A lysine stands out at this site, its long, positively charged side chain set on a helix among hydrophobic residues and arginines. It belongs to the target, a TusE/DsrC/DsvC family sulfur relay protein from Pseudomonadota, and the binder is a nanobody, numbered sequentially along its chain. All structures and binding outcomes here are computed estimates, and none has been measured.

Target sequence: MARRDRIPPDSGGARTMRQDDIREVLHEAEDPEDRGLLARLNEVEECDSDEMCRRAAEDGLELTDEHLEVLCFLRKHYVRHGPARSATELTRLLSRQFAERGGRRYLYNLFPRGPILQASWIAGVPLPEGTVDLSFGSVH

Starting nanobody: QVQLVETGGGLVQPGGSLRLSCTASGFTFSYYFMTWYRQAPGKQRELVAVITTDDGITNYTDSVRGRFTISRDNTKNMVYLQMNSLKPEDTAVYYCNVLFNSSWGQGTQVTVSS

Structure prediction before any mutation:
């Protein structure tokens, strides 16, 4: 079965984030992006809502619907697009997504230890590439 | 609160077809990926299919690939599973779910009898 995409992703370079074309039904799963999507879905499904609650409790958080909305946005974004390229990119994405609720201030009210680091851990998604080690002492 | 109601199951002969439906409420349906899972007697629940929101990308576990098709209608808050070429191994209770929700509906029974 021939794989087709209106914007060819097989060039090997950095992947575009914007895709306007409808993709064909991917029964054959030969598109590498689609195989990555299923693998990432299985990864986040290992961290279900009960596990997210347990992780939040370790930080003294009780998850509300507002927390879940942010966490689920992060999980969806990761499953579709893979890990964010930087903490800056992810911060901008979250701030834009939740601008009407107060943006960065709203996010820090929900996740006092930092909406990128704390929310990613609770959501079961990897930290963005190029983020600091466990000590938060190195930023590239 | 999330509510998910599965319908469309039944008894079918091997090689037959069924179309399952799932009605979703209690969340903004169009924002989230939707999934189908199944659980056969004495087995753990397993992922069957997933569909994304914005470009309609789908994926399937290997055992159903090529036979099952997941689809959605965001105007009706519905997700579907078209099941073709059914085998006795497909006998299970089928559940739909959304990525963040750990609670399950009653499901719908599919029985493929040889």
């Amino acid at each position: 079965m021939a794989r087709r995409d209106r914007i060819p992703p097989d060039s090997g370079g950095a992947r575009t984030m914007r895709q306007d074309d409808i993709r064909e039904v991917l029964h054959e799963a030969e598109d590498p992006e689609d195989r990555g999507l299923l693998a990432r879905l299985n990864e986040v499904e290992e961290c279900d809502s009960d596990e997210m609650c347990r992780r939040a409790a370790e930080d003294g958080l009780e998850l509300t619907d507002e927390h879940l909305e942010v966490l689920c946005f992060l999980r969806k974004h990761y499953v579709r697009h893979g890990p964010a390229r930087s903490a800056t990119e992810l911060t901008r994405l979250l701030s834009r997504q939740f601008a009407e609720r107060g943006g960065r201030r709203y996010l820090y009210n929900l996740f006092p230890r930092g909406p990128i680091l704390q929310a990613s851990w609770i959501a079961g998604v990897p930290l963005p590439e190029g983020t600091v080690d466990l000590s938060f002492g190195s930023v590239h | 609160q999330v509510q998910l109601v599965e319908t469309g199951g039944g008894l079918v002969q091997p090689g037959g077809s069924l179309r399952l439906s799932c009605t979703a409420s209690g969340f903004t349906f169009s924002y989230y990926f939707m999934t189908w899972y199944r659980q056969a007697p004495g087995k753990q629940r397993e992922l069957v299919a997933v569909i994304t929101t914005d470009d309609g990308i789908t994926n399937y576990t290997d055992s159903v690939r090529g036979r099952f098709t997941i689809s959605r209608d965001n105007t009706k808050n519905m997700v579907y599973l078209q099941m073709n070429s059914l085998k006795p191994e497909d006998t299970a209770v089928y559940y739909c779910n959304v990525l963040f929700n750990s609670s399950w509906g009653q499901g719908t029974q599919v029985t493929v009898s040889s």

That lysine is Lys76. At the start, the binder's Phe33 lies against it and target Val79 and Arg80, while binder Asp55 forms a salt bridge with Arg80. Binder Leu47, Val50 and Leu99 cover target Leu41. Each variant is built on the best design so far, called the parent.

Compared with the parent, the binder carrying I57T shows a loss of predicted affinity. Ile57, in CDR2, only grazes target Arg80, and the smaller, polar threonine leaves no reliable model of the complex. So light a contact does not explain the loss.

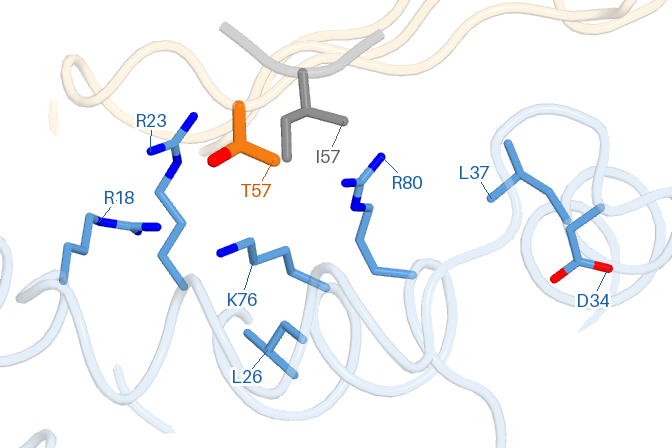
I57T near target Asp34, Leu37 and Arg80, with the old side chain gray, the new one orange and target residues blue. Here and below, any dashes link polar atoms that lie close in one sampled model; the text follows the consensus of the predictions, so the two can differ.

Predicted engagement of the target by the I57T+T58I variant wanes. Thr58 has no lasting contact to lose, and the complex is again uncertain. Since I57T is unfavorable alone, this says little about isoleucine at 58.

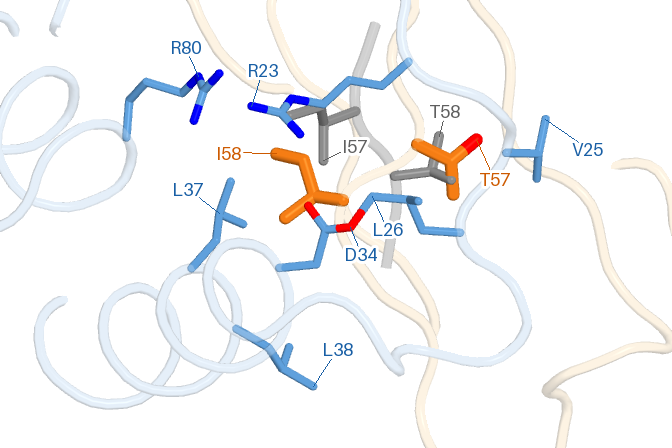
I57T+T58I laid onto the parent's pose, near target Asp34, Leu37 and Leu38.

The N59H variant is expected to bind less tightly than the parent. Asn59, in CDR2, hydrogen-bonds to the backbone of target Asp34 and rests against Leu38. Histidine gives no dependable pose, perhaps because its ring is too bulky so near the target's main chain.

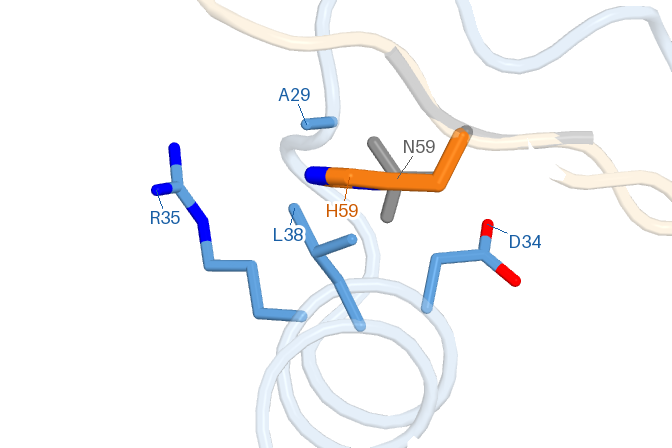
N59H laid onto the parent's pose, near target Asp34, Arg35 and Leu38.

With T58H+N59H, modelled affinity falls below the parent's. The binder cannot be placed with confidence, and a histidine at the previously idle position 58 does not make up for replacing Asn59.

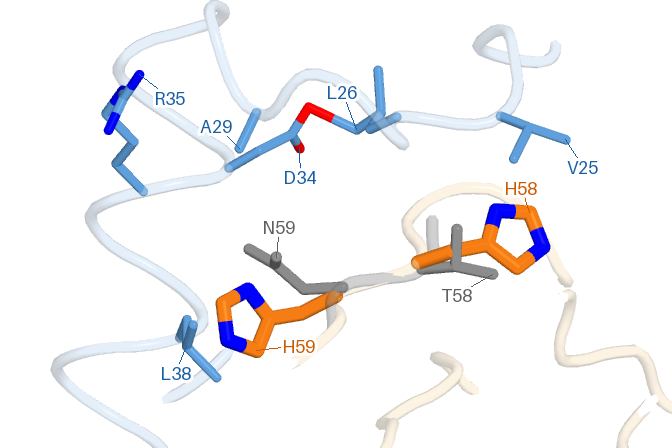
T58H+N59H laid onto the parent's pose, near target Asp34, Arg35 and Leu38.

Computed engagement weakens for Y32R+F100K. Tyr32 in CDR1 and Phe100 in CDR3 both lie against target Cys72, and their replacement leaves the pose unresolved. Positive charges may be unwelcome near target Arg75 and Lys76, or the rings may be missed. The starting design remains the parent.

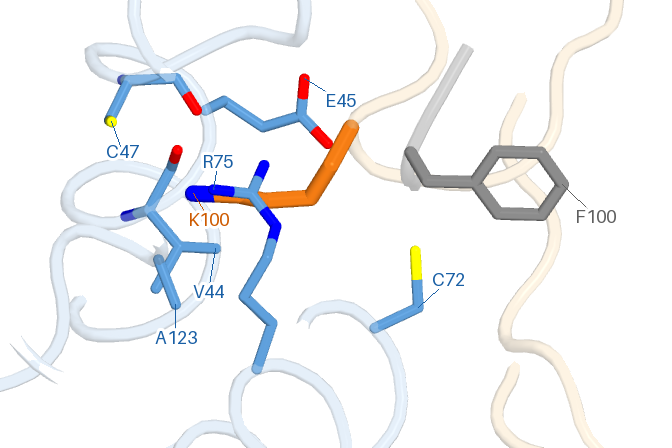
F100K laid onto the parent's pose, near target Cys72 and Arg75.

The Y32E variant is predicted to bind far more tightly and becomes the parent. Glu32 trades the tyrosine's contact with target Cys72 for a salt bridge to Lys76. The pose shifts: binder Phe100 moves from Cys72 to Val44 and Arg75, Leu99 leaves Arg75, and Ile57 settles against Arg80. Pairing an acid with this basic helix plausibly drives the gain.

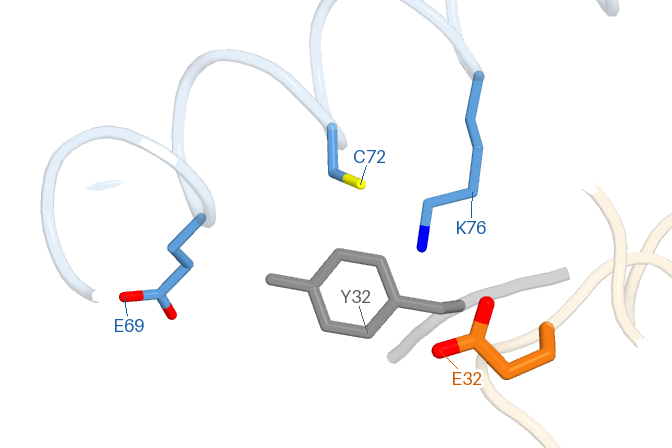
Y32E with target Glu69, Cys72 and Lys76.

Against this parent, N59S shows a gain in predicted affinity and is carried forward. Asn59 by now hydrogen-bonds to the backbone of target Asp34 and Arg35. Serine keeps those bonds and adds the backbone of Leu38, suggesting that a short hydroxyl side chain fits more snugly where this loop enters a helix. Binder Tyr60 and Arg65 also reach target Glu33, and Phe100 reaches Leu41.

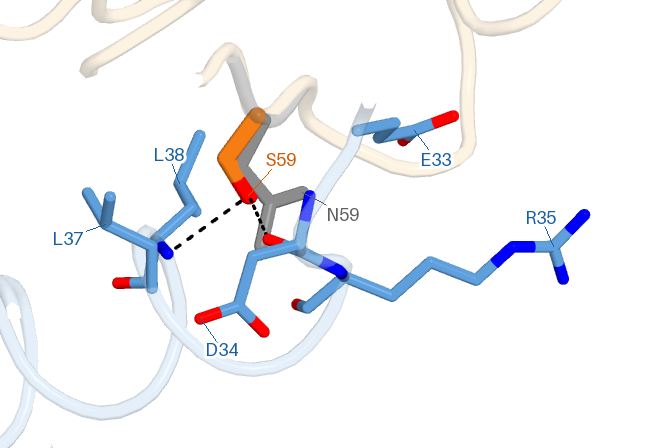
N59S with the old binder laid onto the new pose, near target Asp34, Arg35 and Leu38.

Modelled engagement declines with F100Y. Phe100 nestles among target Leu41, Val44, Arg75 and Lys76, whereas tyrosine lies against Cys72 in a shifted pose. The added hydroxyl probably suits that largely nonpolar seat poorly.

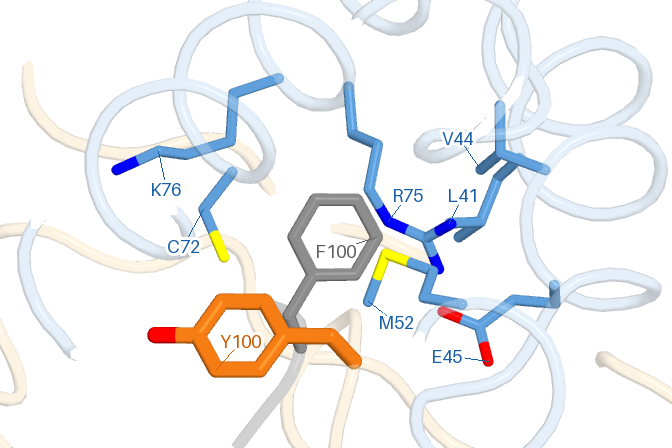
F100Y with target Leu41, Val44, Cys72, Arg75 and Lys76.

The E32D+S59N variant is expected to bind far less tightly. The shorter Asp32 still pairs with target Lys76, but Asn59 makes none of serine's backbone hydrogen bonds. The pose shifts, and binder Ile57 and Thr58 lose hold of target Pro32. Asparagine has already ranked below serine, though aspartate may share in the loss.

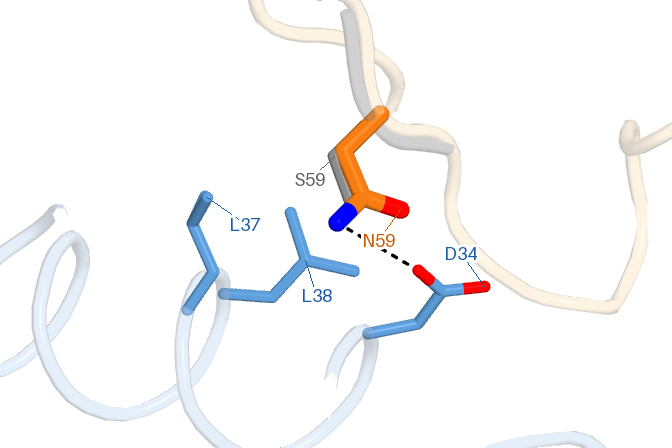
S59N with the old binder laid onto the new pose, near target Asp34, Leu37 and Leu38.

T52W brings a large loss of computed affinity. Thr52, in CDR2, touches target Arg80, while tryptophan spreads across Leu37, Lys76, Val79 and Arg80. The binder shifts, losing Tyr37's hydrogen bond to target Glu45 and Val50's contact with Leu37. Despite new contacts, including a salt bridge from binder Asp54 to Lys76, the large ring seems to wedge the interface out of place.

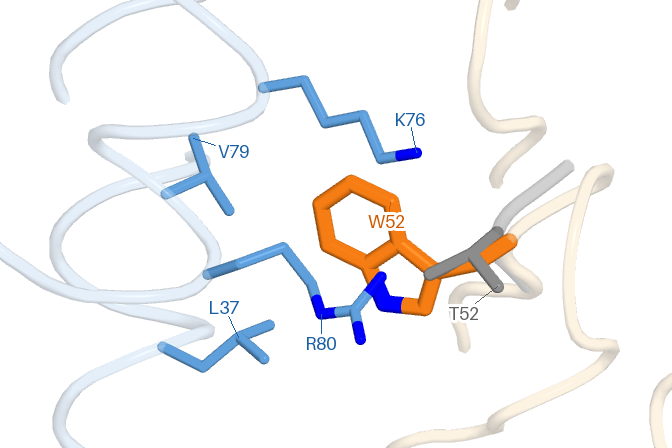
T52W with the old binder laid onto the new pose, near target Leu37, Lys76, Val79 and Arg80.

Predicted engagement intensifies with F33M+T58M, which becomes the parent. Met33 covers the same target residues as phenylalanine: Lys76, Val79 and Arg80. Met58 retains the main-chain hydrogen bonds to target Pro32 and Asp34, and trades threonine's side-chain bond for packing against Asp31 and Pro32, which Ile57 now leaves. Flexible methionines may mold well to these surfaces, but neither mutation is tried alone.

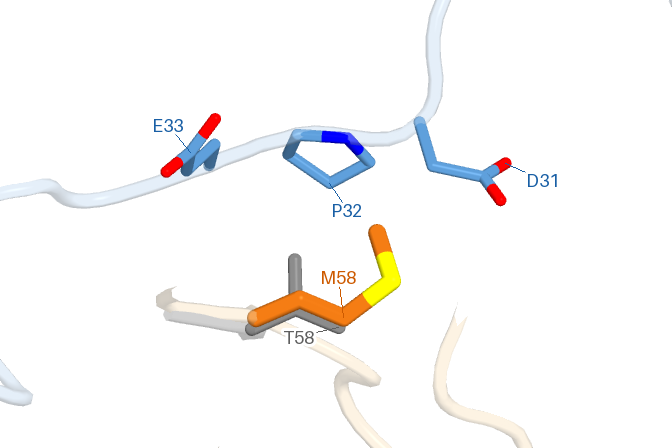
T58M with target Asp31, Pro32 and Glu33.

The S59Y variant is modelled to bind much less tightly than the new parent. Tyrosine touches target Asp34, Leu37 and Leu38, but serine's hydrogen bonds are gone and the binder adopts a different pose. The ring likely cannot fit where serine sits.

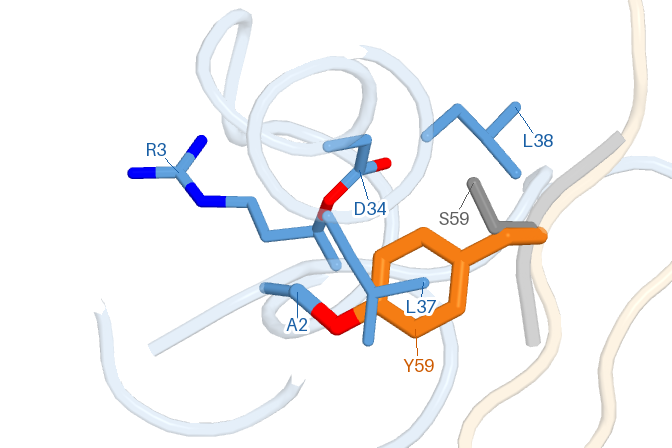
S59Y with the old binder laid onto the new pose, near target Asp34, Leu37 and Leu38.

S59L shows a steep loss of predicted affinity. Leucine might seem a match for target Leu37 and Leu38, but it is larger than serine and its side chain cannot hydrogen-bond. No trustworthy pose emerges.

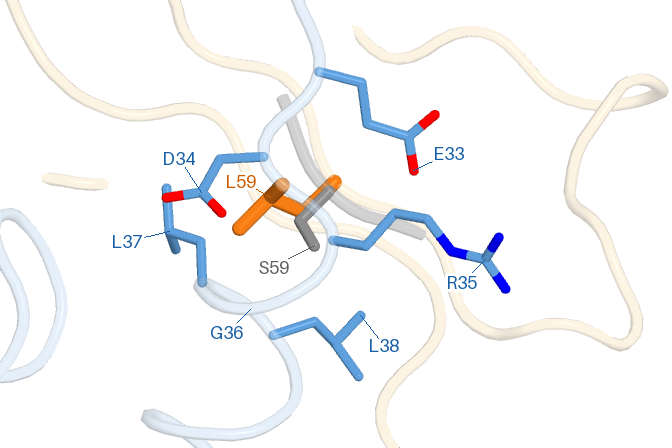
S59L laid onto the parent's pose, near target Asp34, Leu37 and Leu38.

Computed engagement stays about the same with Y31S+L99A, so the parent is kept. Tyr31, in CDR1, has no steady contact at this stage, and serine only brushes target Lys76. In CDR3, Ala99 gives up most of leucine's contact with Leu41. New contacts may compensate, including a hydrogen bond from binder Phe100's backbone to target Glu45.

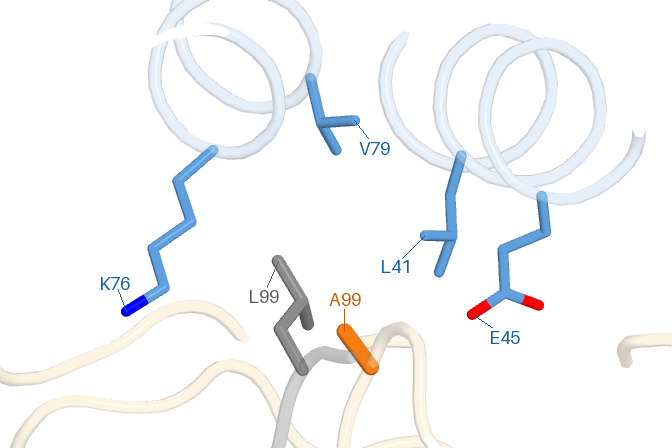
L99A with target Leu41, Glu45, Lys76 and Val79.

The D55Q+S59Y variant is predicted to bind far more weakly. Neutral Gln55, in CDR2, loses the salt bridge to target Arg80, and Tyr59 again forfeits the backbone bonds. The pose shifts, pulling binder Val50 off target Leu37 and Leu41. S59Y is very costly alone, so the value of Asp55 remains unclear.

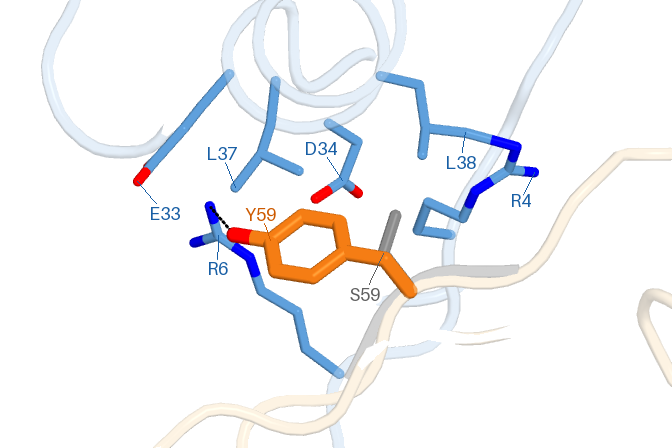
S59Y with the old binder laid onto the new pose, near target Glu33, Asp34, Leu37 and Leu38.

Relative to the parent, S59A shows a large drop in expected affinity. Alanine still touches target Leu37 and Leu38, but the hydrogen bonds vanish, the pose shifts and binder Val50 leaves Leu38. Since only the hydroxyl is removed, small size alone appears insufficient here.

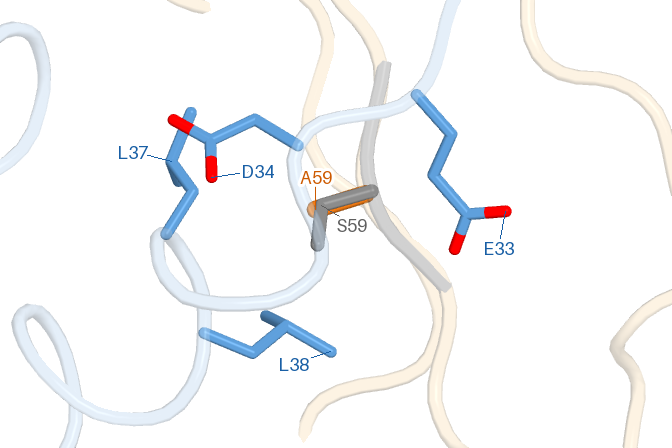
S59A with the old binder laid onto the new pose, near target Asp34, Leu37 and Leu38.

The best design overall carries Y32E+F33M+T58M+N59S. It is predicted to bind far better than the start, with a confidently modelled interface.

Final nanobody: QVQLVETGGGLVQPGGSLRLSCTASGFTFSYEMMTWYRQAPGKQRELVAVITTDDGIMSYTDSVRGRFTISRDNTKNMVYLQMNSLKPEDTAVYYCNVLFNSSWGQGTQVTVSS

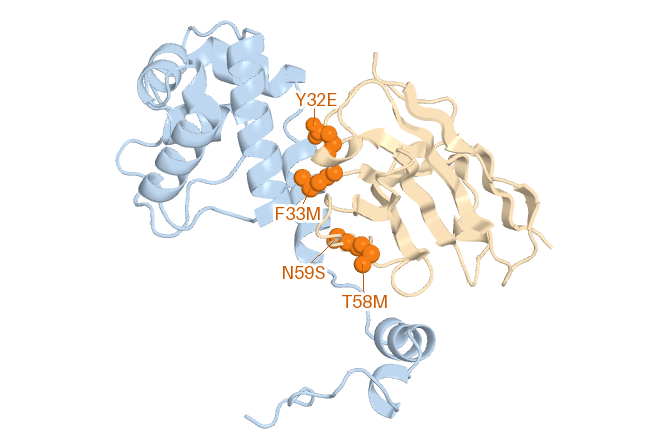
The final complex, with the target pale blue, the binder pale orange and side chains that differ from the start as orange spheres.

The predictions favor a binder with two polar anchors: glutamate at 32 paired with target Lys76, and serine at 59 bonded to the backbone of target Asp34, Arg35 and Leu38. Between them, binder Leu47, Val50 and Phe100 cover the hydrophobic surface around target Leu41. Methionines at 33 and 58 are favored as a pair, while 31 and 99 together tolerate smaller residues. Binder Tyr37 with target Glu45, Asp55 with Arg80, and Arg65 with Glu33 supply further polar contacts, whose individual worth is untested.

The predictions argue against larger or hydroxyl-free side chains at 59, tryptophan at 52, threonine at 57, tyrosine at 100, and positive charges placed together at 32 and 100.